Target, a DUF433 domain-containing protein from the Terrabacteria group: MPRSVPVSVRLKAETYRLARELARRTSRPLSAIVSELAEEAFRMRRHPGIAFAGPPGDRRARVEGTGLDVWEVIAVYRACREDIDRTRRVLEHVTPRQIEAALRYCRAYPEEIDALVAENERSREEWERLYPHLAPLSG

Starting design, a 68-residue minibinder: MELEELPLPFKSIVQIQNFLLLLFGNDAEIKIKYKEDGSFKITVTDPERGKIVVFIYEDGKLYLEETT

Backbone model:
């Protein structure tokens, strides 16, 4: 695995104060905060239509304007047999261009997206345990 | 089939989709639309019964809005 590369930077006073406050609030080193923000900024530049959202320490790539994280779009896309038109029938507000942006991001960061998809899976047994009275029995 | 507000919040729109497919069957048609107020409108078409059921998802909770 490539290791990180140390770099020295100068921050404007206000930028420093904001980063320091975020570091304190999240109990994370200042260097980790700056590194995370820089990574997100470069990813956004390379991936038009992708932004980052979520609380500190739990930032996720999001398809701008859709209310959906990239991994959510990818999960639906895979469930739709990897067909953009089928995906759009489920995600009514999402354009083909937005689905394509999510796909390109996923190709660039597949381990990140696959981990999120896997983390959010639930088995049939887990669903039945959580909602036993709502199991789909024909009436 | 009627839904009540559930005590366990959903963690993502994908979990809601999977739950609704379990409830209405895998051949149900589910449409998800993000609204300007930050909520989602979720429309389920039950092809066997010819029913349309509409939910609102907001703040981790799913609400039944209407059926046909």
């Amino acid at each position: 695995m490539p290791r990180s590369v140390p770099v020295s930077v100068r921050l404007k006073a206000e930028t420093y104060r904001l980063a320091r406050e975020l570091a304190r609030r999240t109990s994370r080193p200042l260097s980790a905060i700056v590194s995370e923000l820089a990574e997100e900024a470069f990813r956004m530049r390379r991936h038009p239509g992708i932004a980052f959202a979520g609380p500190p320490g739990d930032r996720r790539a999001r398809v701008e304007g859709t209310g959906l994280d990239v991994w959510e779009v990818i999960a639906v896309y895979r469930a739709c047999r990897e067909d953009i038109d089928r995906t759009r029938r489920v995600l009514e507000h999402v354009t083909p261009r937005q689905i394509e942006a999510a796909l390109r991001y996923c190709r660039a960061y597949p381990e990140e997206i696959d981990a999120l998809v896997a983390e959010n899976e639930r088995s049939r047994e887990e669903w039945e345990r959580l909602y036993p009275h709502l199991a789909p029995l024909s009436g | 089939m009627e839904l009540e507000e559930l005590p366990l919040p959903f963690k993502s729109i994908v979990q809601i989709q999977n739950f609704l497919l379990l409830l209405f069957g895998n051949d149900a048609e589910i449409k998800i639309k993000y609204k300007e107020d930050g909520s989602f409108k979720i429309t389920v078409t039950d092809p066997e019964r010819g029913k349309i059921v509409v939910f609102i998802y907001e703040d981790g909770k799913l609400y039944l809005e209407e059926t046909t």

The site has three parts. In the first, the target's Gly65–Leu68 loop leads into a helix bearing Trp71, Glu72 and Ala75; the binder meets these with Ser12, Ile13, Val14, Tyr34 and Phe40. In the second, the target's Val90–His93 segment pairs its backbone with the binder's first strand. In the third, the target's Trp127 and the largely hydrophobic tail beyond it face the binder's helix and the loop before it.

All structures and outcomes here are computed, by comparing predicted interfaces, and none is measured. Each step mutates the working design, the best binder so far, which at first is the starting design.

We begin with Ile13Phe + Phe40Leu. Ile13, in the binder's helix, rests on the target's Leu68 and Glu72, while Phe40, in the second strand, covers Gly67 and Leu68. Provided both mutations are present, the binder's hold is predicted to loosen sharply. No reliable bound structure emerges. Both positions meet the target's Leu68, so enlarging one and shrinking the other may spoil a shared fit.

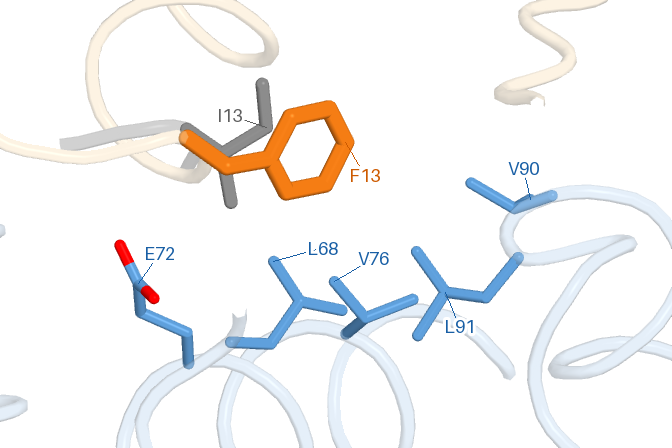
Ile13Phe near Leu68, Glu72 and Val76, with the old side chain gray, the new one orange and target residues blue. These views use one predicted model apiece and draw its polar contacts as dashes; the description keeps to bonds found in a majority of the models.

Next is Val14Leu + Leu23Phe, both in the helix. Val14 sits against the target's Trp71, Glu72 and Ala75, and Leu23 only grazes Leu134. The pair is expected to be detrimental to binding. Phe23 gains contact with the target's Leu134 and Leu137, and Leu14 keeps its partners, but neighboring Ile13 stops packing on Glu72. Perhaps the longer leucine nudges that end of the helix away.

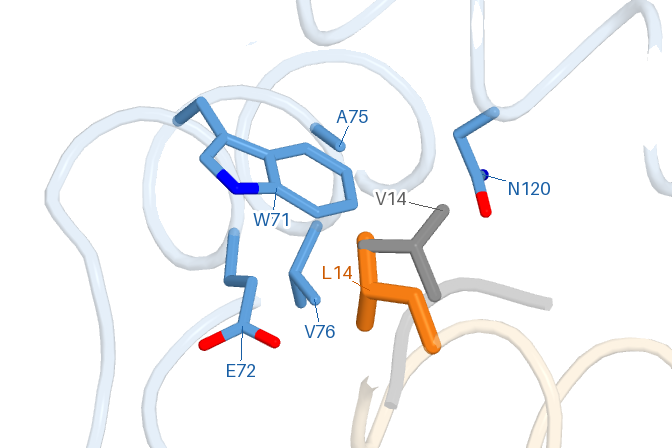
Val14Leu beside the target's Trp71, Glu72 and Ala75.

In Phe10Ile + Tyr34Glu, the loop residue Phe10 starts on the target's Trp127, and Tyr34, in the first strand, lies across Gly65, Thr66, Gly67 and His93. With these mutations in place, the binder is predicted to bind worse. Ile10 still meets the target's Trp127. Glu34 hydrogen-bonds to the backbone of Gly67 but gives up the ring's packing along that loop, which may be the cost.

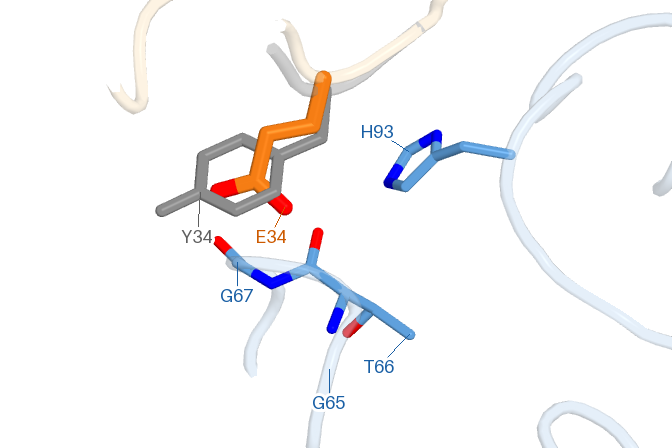
Tyr34Glu beside the target's Gly65, Thr66, Gly67 and His93.

Ile30Arg + Lys31Ala changes two strand residues that lightly brush the target's Arg89 and Val90, with Lys31 also near Glu92. The hold is expected to weaken greatly, and the model cannot place the binder with confidence. Charge is one possible reason: the pair adds a positive group near the target's Arg89 and removes one near Glu92.

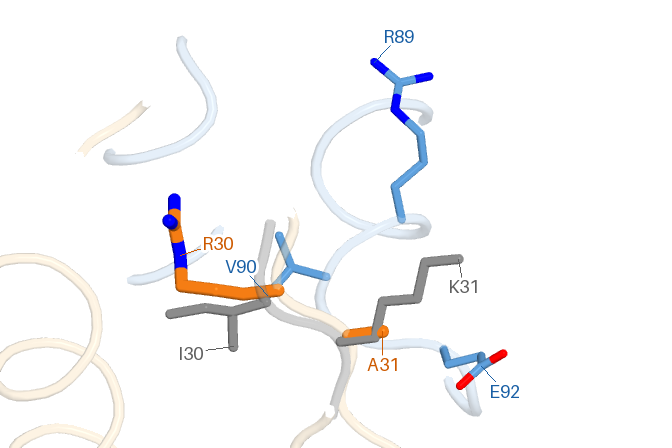
Ile30Arg + Lys31Ala overlaid on the working design's pose, near the target's Arg89, Val90 and Glu92.

Now take Phe10Ile + Ile32Asn. Phe10 touches the target's Trp127, while Ile32 makes backbone hydrogen bonds to Val90, Glu92 and His93 and packs on Val90 and Leu91. The combination is predicted to be very harmful to binding. Its pose is uncertain, whereas the earlier Ile10 variant still docked, so suspicion falls on Asn32. Asparagine favors strands less than isoleucine does and offers a polar group to hydrophobic neighbors.

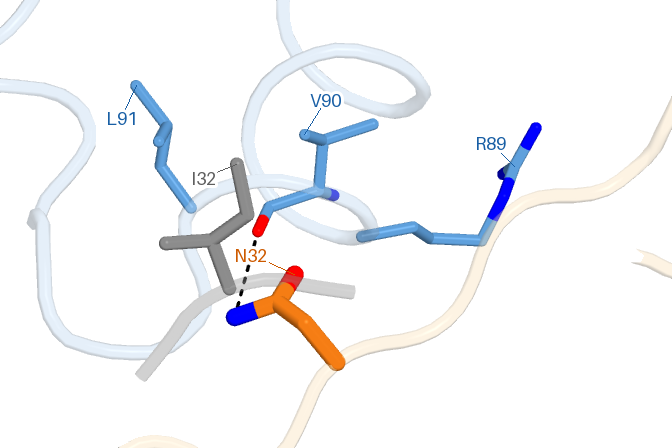
Ile32Asn beside the target's Arg89, Val90 and Leu91.

Lys33Tyr + Phe40Tyr alters a strand lysine that skims the target's Glu92 and His93, and the ring over Gly67 and Leu68. This variant is expected to bind less well. Without a trustworthy pose, we can only suggest that the added hydroxyl at 40 is awkward to bury, or that the lysine's charge was useful.

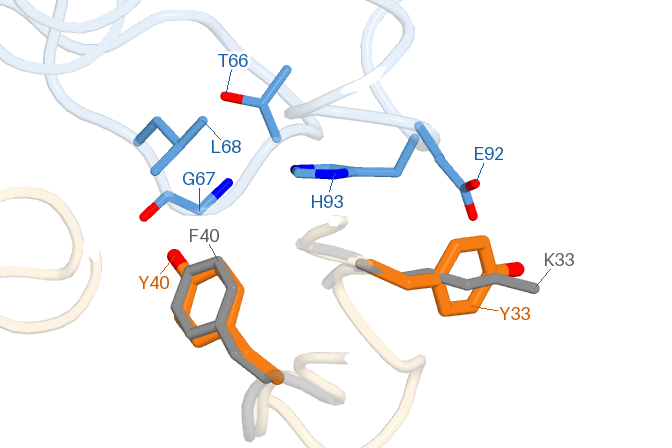
Lys33Tyr + Phe40Tyr near the target's Gly67, Leu68, Glu92 and His93.

Ile32Val + Tyr34Arg acts on the first strand, where Ile32 packs on the target's Val90 and Leu91 and Tyr34 spans Gly65–Gly67 and His93. With both present, the hold is predicted to tighten, and this becomes the working design. Val32 keeps the backbone pairing and the contact with the target's Leu91. Arg34 lies along Thr66, Gly67 and His93 and hydrogen-bonds to the backbone of Gly65, while the binder's Phe40 now also reaches His93. Arginine may suit this spot because its long stem packs while its tip donates to an exposed carbonyl.

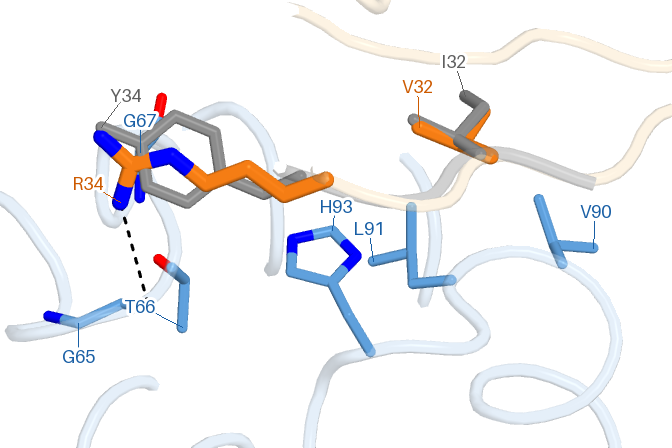
Ile32Val + Tyr34Arg among the target's Gly65–Gly67, Val90, Leu91 and His93.

Consider Met1Tyr + Arg34Gln. In the working design, Met1 touches the target's Leu137 and Arg34 bonds to the backbone of Gly65. The pair is computed to be about neutral for binding, and we keep the working design. Tyr1 finds no lasting partner, while Gln34 bonds to the backbone of the target's Gly67 and stays on His93. A neutral hydrogen-bond donor can apparently stand in for arginine.

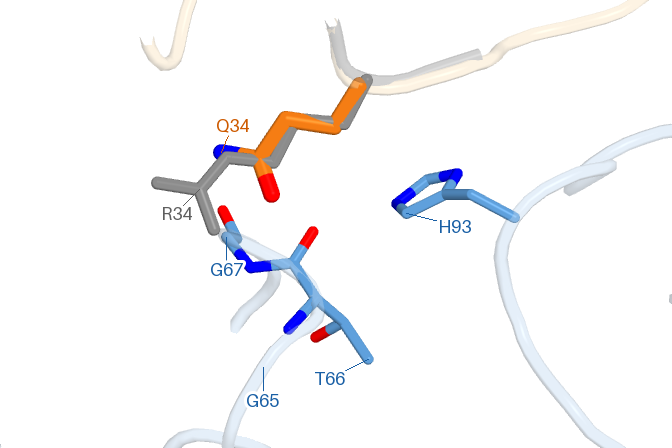
Arg34Gln beside the target's Gly65, Thr66, Gly67 and His93.

Ile13Tyr + Val32Ile changes the residue on the target's Leu68 and Glu72 and the one on Leu91. The resulting binder is predicted to bind far worse, and it has no dependable pose. Ile32 was accommodated in the starting design, so Tyr13 is the stronger suspect. As with phenylalanine, there may be no room for a ring here.

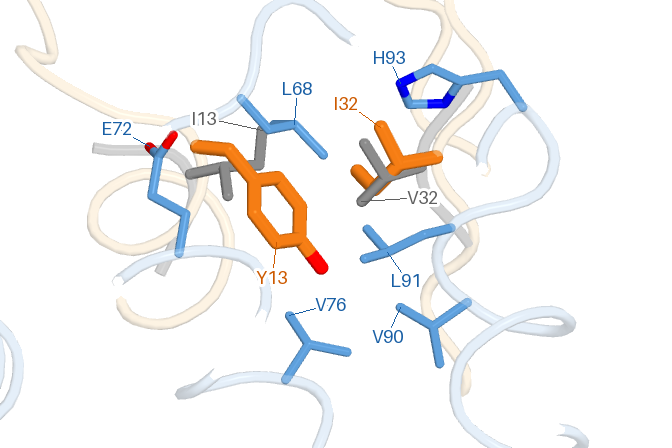
Ile13Tyr + Val32Ile near the target's Leu68, Glu72, Val90 and Leu91.

In Phe10Asp + Leu23Val, the outgoing residues rest on the target's Trp127 and Leu134, respectively. The predicted hold loosens greatly. Asp10 hydrogen-bonds to the target's Ser123 instead, Val23 scarcely reaches the tail, and the binder's residues 12–14 lose packing on Glu72 and Ala75. Giving up two hydrophobic contacts seems to unseat the helix, and one new hydrogen bond does not compensate.

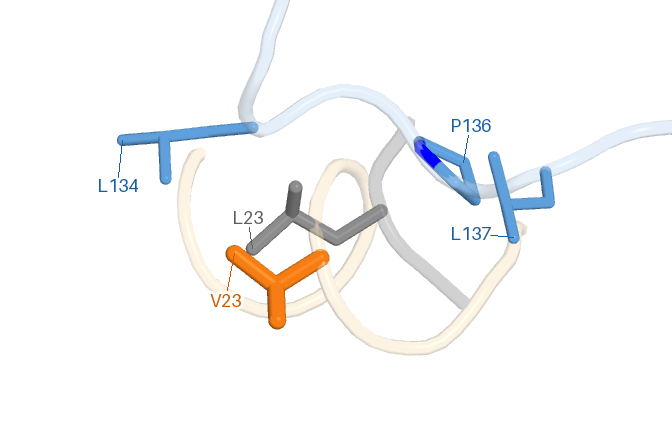
Leu23Val beside the target's Leu134, Pro136 and Leu137.

Leu23Tyr + Lys31Arg replaces a helix residue on the target's Leu134 and a strand residue on Glu92. The pair is expected to benefit binding, and we carry it forward. Tyr23 stays on the target's Leu134, and Arg31 adds a salt bridge to Glu92. That charge pair is the visible gain, though the tyrosine's broader surface may also contribute.

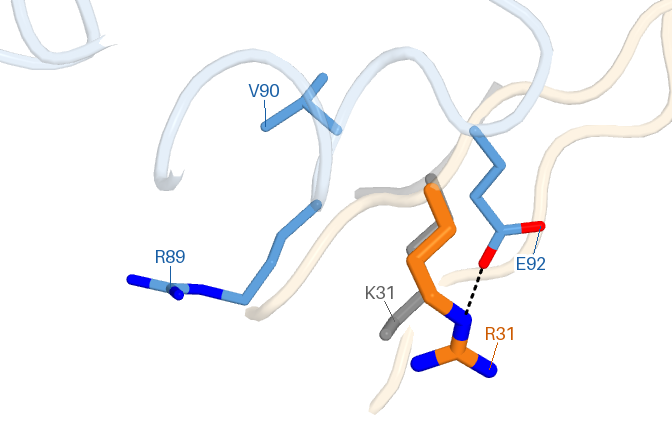
Lys31Arg beside the target's Arg89, Val90 and Glu92.

Next comes Leu22Val + Arg31Ile. Leu22 packs from the helix onto the target's Trp127, and Arg31 holds the salt bridge to Glu92. With these mutations, the binder is predicted to bind more weakly. Val22 leaves the target's Trp127 and only skims nearby residues, while Ile31 touches Glu92 without a charge to offer. Either loss could explain the result.

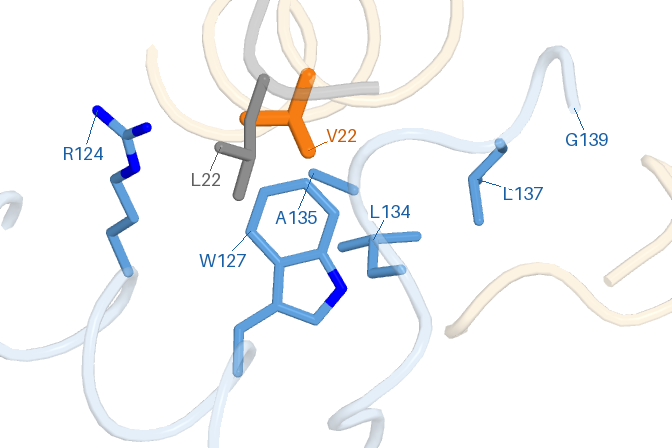
Leu22Val near the target's Arg124, Trp127, Leu134 and Ala135.

Phe19Lys + Phe40Leu exchanges two rings, one on the target's Trp127 and Leu134, the other on Gly67, Leu68 and His93. The hold is expected to slacken drastically, and no convincing complex forms in the model. Lysine brings a charge to a hydrophobic patch, and leucine lacks a flat face to lay over glycine. Both are reasonable causes, and we cannot separate them.

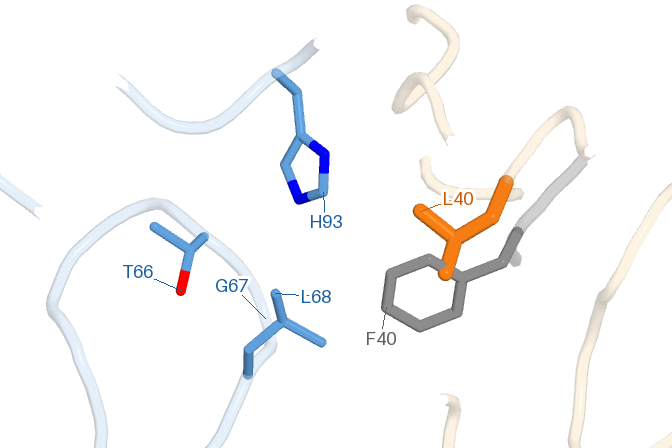
Phe40Leu beside the target's Gly67, Leu68 and His93.

Tyr23Ala + Ile30Ala trims a ring on the target's Leu134 and a side chain at the fringe of Arg89 and Val90. The computed effect on binding is unfavorable. Both alanines make only glancing contact, and the binder's Arg34 loses its bond to the target's Gly65. Less hydrophobic surface against the tail is a probable contributor.

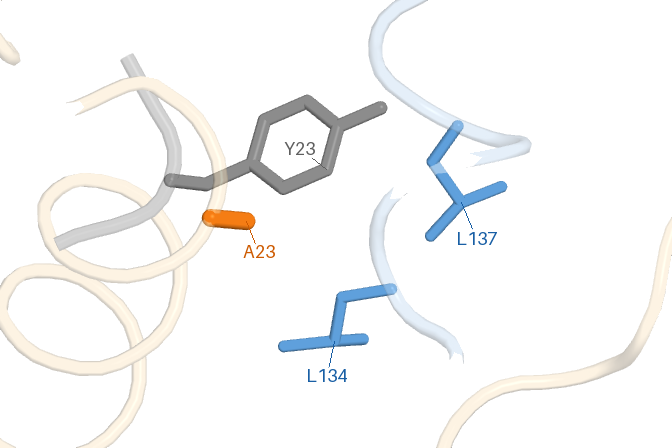
Tyr23Ala beside the target's Leu134 and Leu137.

In Pro9Trp + Arg34Thr, the loop proline hardly meets the target's Tyr131, while Arg34 spans Gly65–Gly67 and His93. The variant is expected to bind much worse. Trp9 adds little contact, Thr34 retains only the target's His93, and the binder's Phe40 slips off that histidine. Threonine appears too short to reach the glycine loop, although losing proline may also unsettle the binder's own loop.

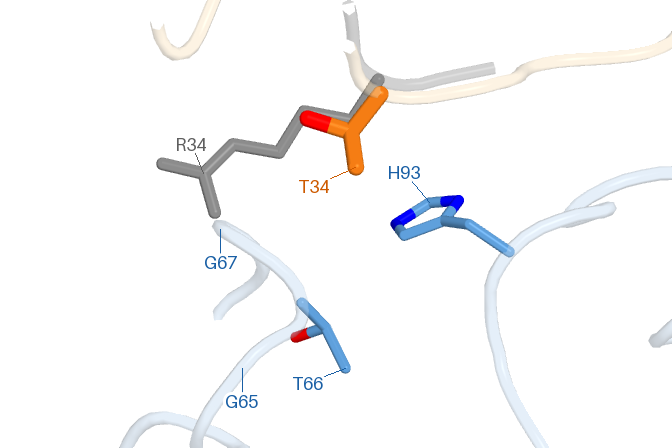
Arg34Thr beside the target's Gly65, Thr66, Gly67 and His93.

Now consider Ser12Glu + Arg34Met. Ser12, just before the helix, nestles against the target's Trp71 and Glu72, and Arg34 bonds to Gly65. With this pair, the predicted hold falls off steeply and the pose becomes unreliable. Glu12 would bring a like charge to the target's Glu72, and methionine has length but no hydrogen-bond donor at its tip.

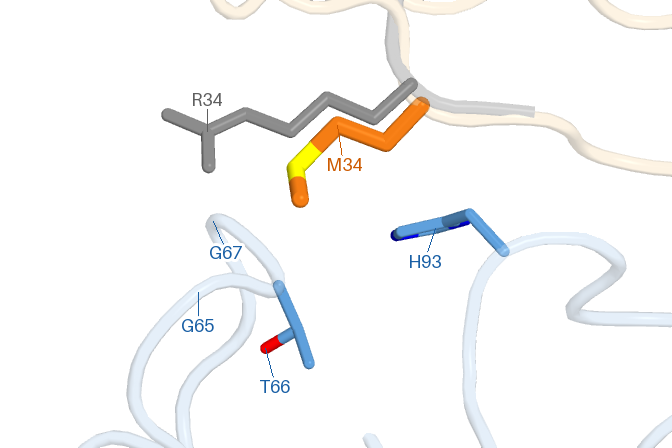
Arg34Met overlaid on the working design's pose, near the target's Gly65–Gly67 and His93.

Leu22Arg + Phe40Val changes the leucine on the target's Trp127 and the ring on Gly67, Leu68 and His93. The pair is predicted to be severely detrimental to binding, with no well-defined pose. Arg22 might be repelled by the target's Arg124, and valine may leave a gap where Phe40 lay.

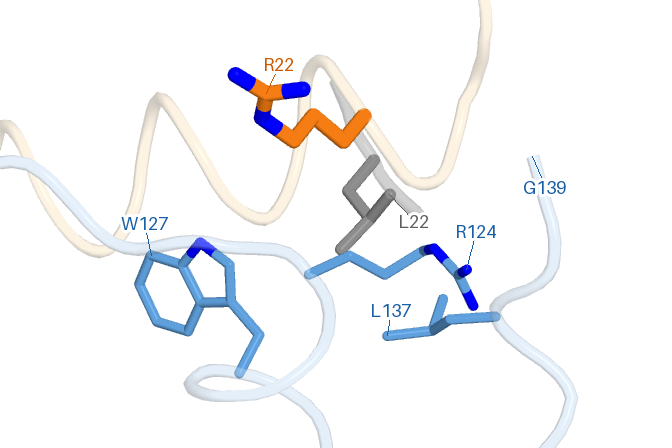
Leu22Arg overlaid on the working design's pose, near the target's Arg124, Trp127 and Leu137.

In Leu22Trp + Glu48Arg, Leu22 starts on the target's Trp127, and the loop residue Glu48 has no persistent target contact. With both mutations in place, the binder is expected to bind better, and this is our new working design. Trp22 spreads over the target's Arg124, Trp127, Glu128, Leu134, Ala135 and Pro136. The binder's Tyr23 gains a backbone hydrogen bond to the target's Leu137 and Phe24 packs on that leucine, though Phe10 leaves Trp127. Arg48 merely grazes the target's Gly139, so the likelier cause is the large indole filling the space between the target's helix and tail.

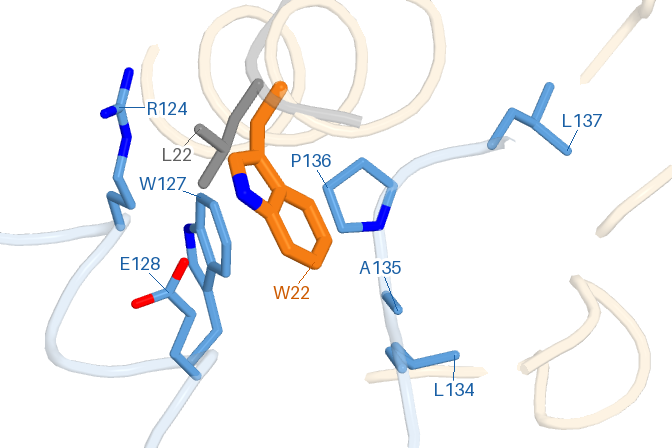
Leu22Trp among the target's Arg124, Trp127, Glu128 and Leu134–Leu137.

Asn18Gln + Glu58Lys changes a helix residue that brushes the target's Trp127 and a third-strand residue with no regular contact. The hold is predicted to stay about the same, so neither mutation is kept. Gln18 now packs on the target's Trp127, the binder's Phe10 returns there, and Lys58 stays out of the interface. The contacts do not explain why these additions bring no clear gain.

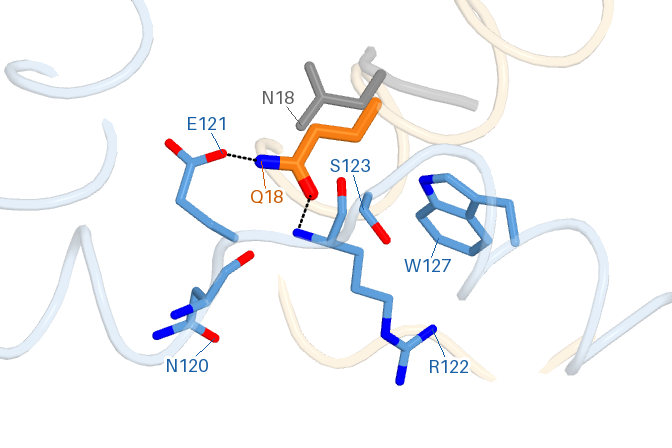
Asn18Gln near the target's Asn120, Ser123 and Trp127.

The best design overall carries Leu22Trp + Leu23Tyr + Lys31Arg + Ile32Val + Tyr34Arg + Glu48Arg. It has a confidently modelled interface and is predicted to bind far better than the start.

Final design: MELEELPLPFKSIVQIQNFLLWYFGNDAEIRVKRKEDGSFKITVTDPRRGKIVVFIYEDGKLYLEETT

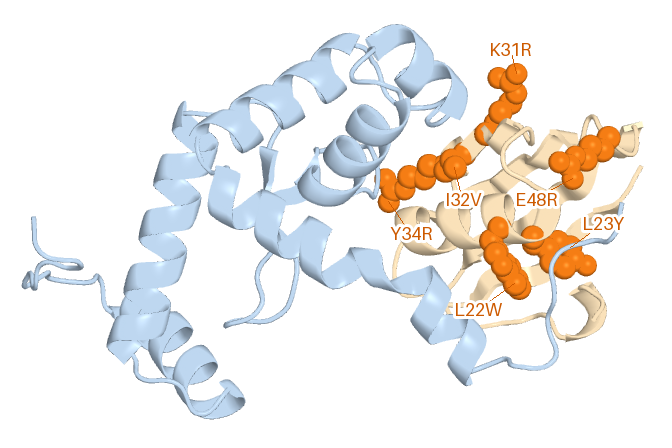
The whole final complex, with the target pale blue, the binder pale orange and side chains that differ from the start as orange spheres.

What, then, do the predictions favor against this target? Mutations came in pairs, so each preference is an inference. At the target's Trp127 and tail, they favor large aromatic side chains on the binder's helix: Phe19, Trp22 and Tyr23. Variants with small residues at 22 or 23, or charges at 10, 19 or 22, are all predicted to fare worse.

Along the target's Val90–His93, the predictions favor an intact binder strand, with a branched hydrophobic residue at 32 and arginine at 31 to pair with the target's Glu92. Position 34 prefers a long hydrogen-bond donor, arginine or glutamine, that reaches the backbone of the target's glycine loop. Glutamate, threonine and methionine there, asparagine at 32 and arginine at 30 appear only in variants predicted to bind worse.

Around the target's Leu68, Trp71 and Glu72, the predictions favor keeping the binder's compact Ser12, Ile13 and Val14, together with Phe40, for which no replacement tried does as well. Here the things to avoid are added bulk at 13 or 14 and a negative charge at 12.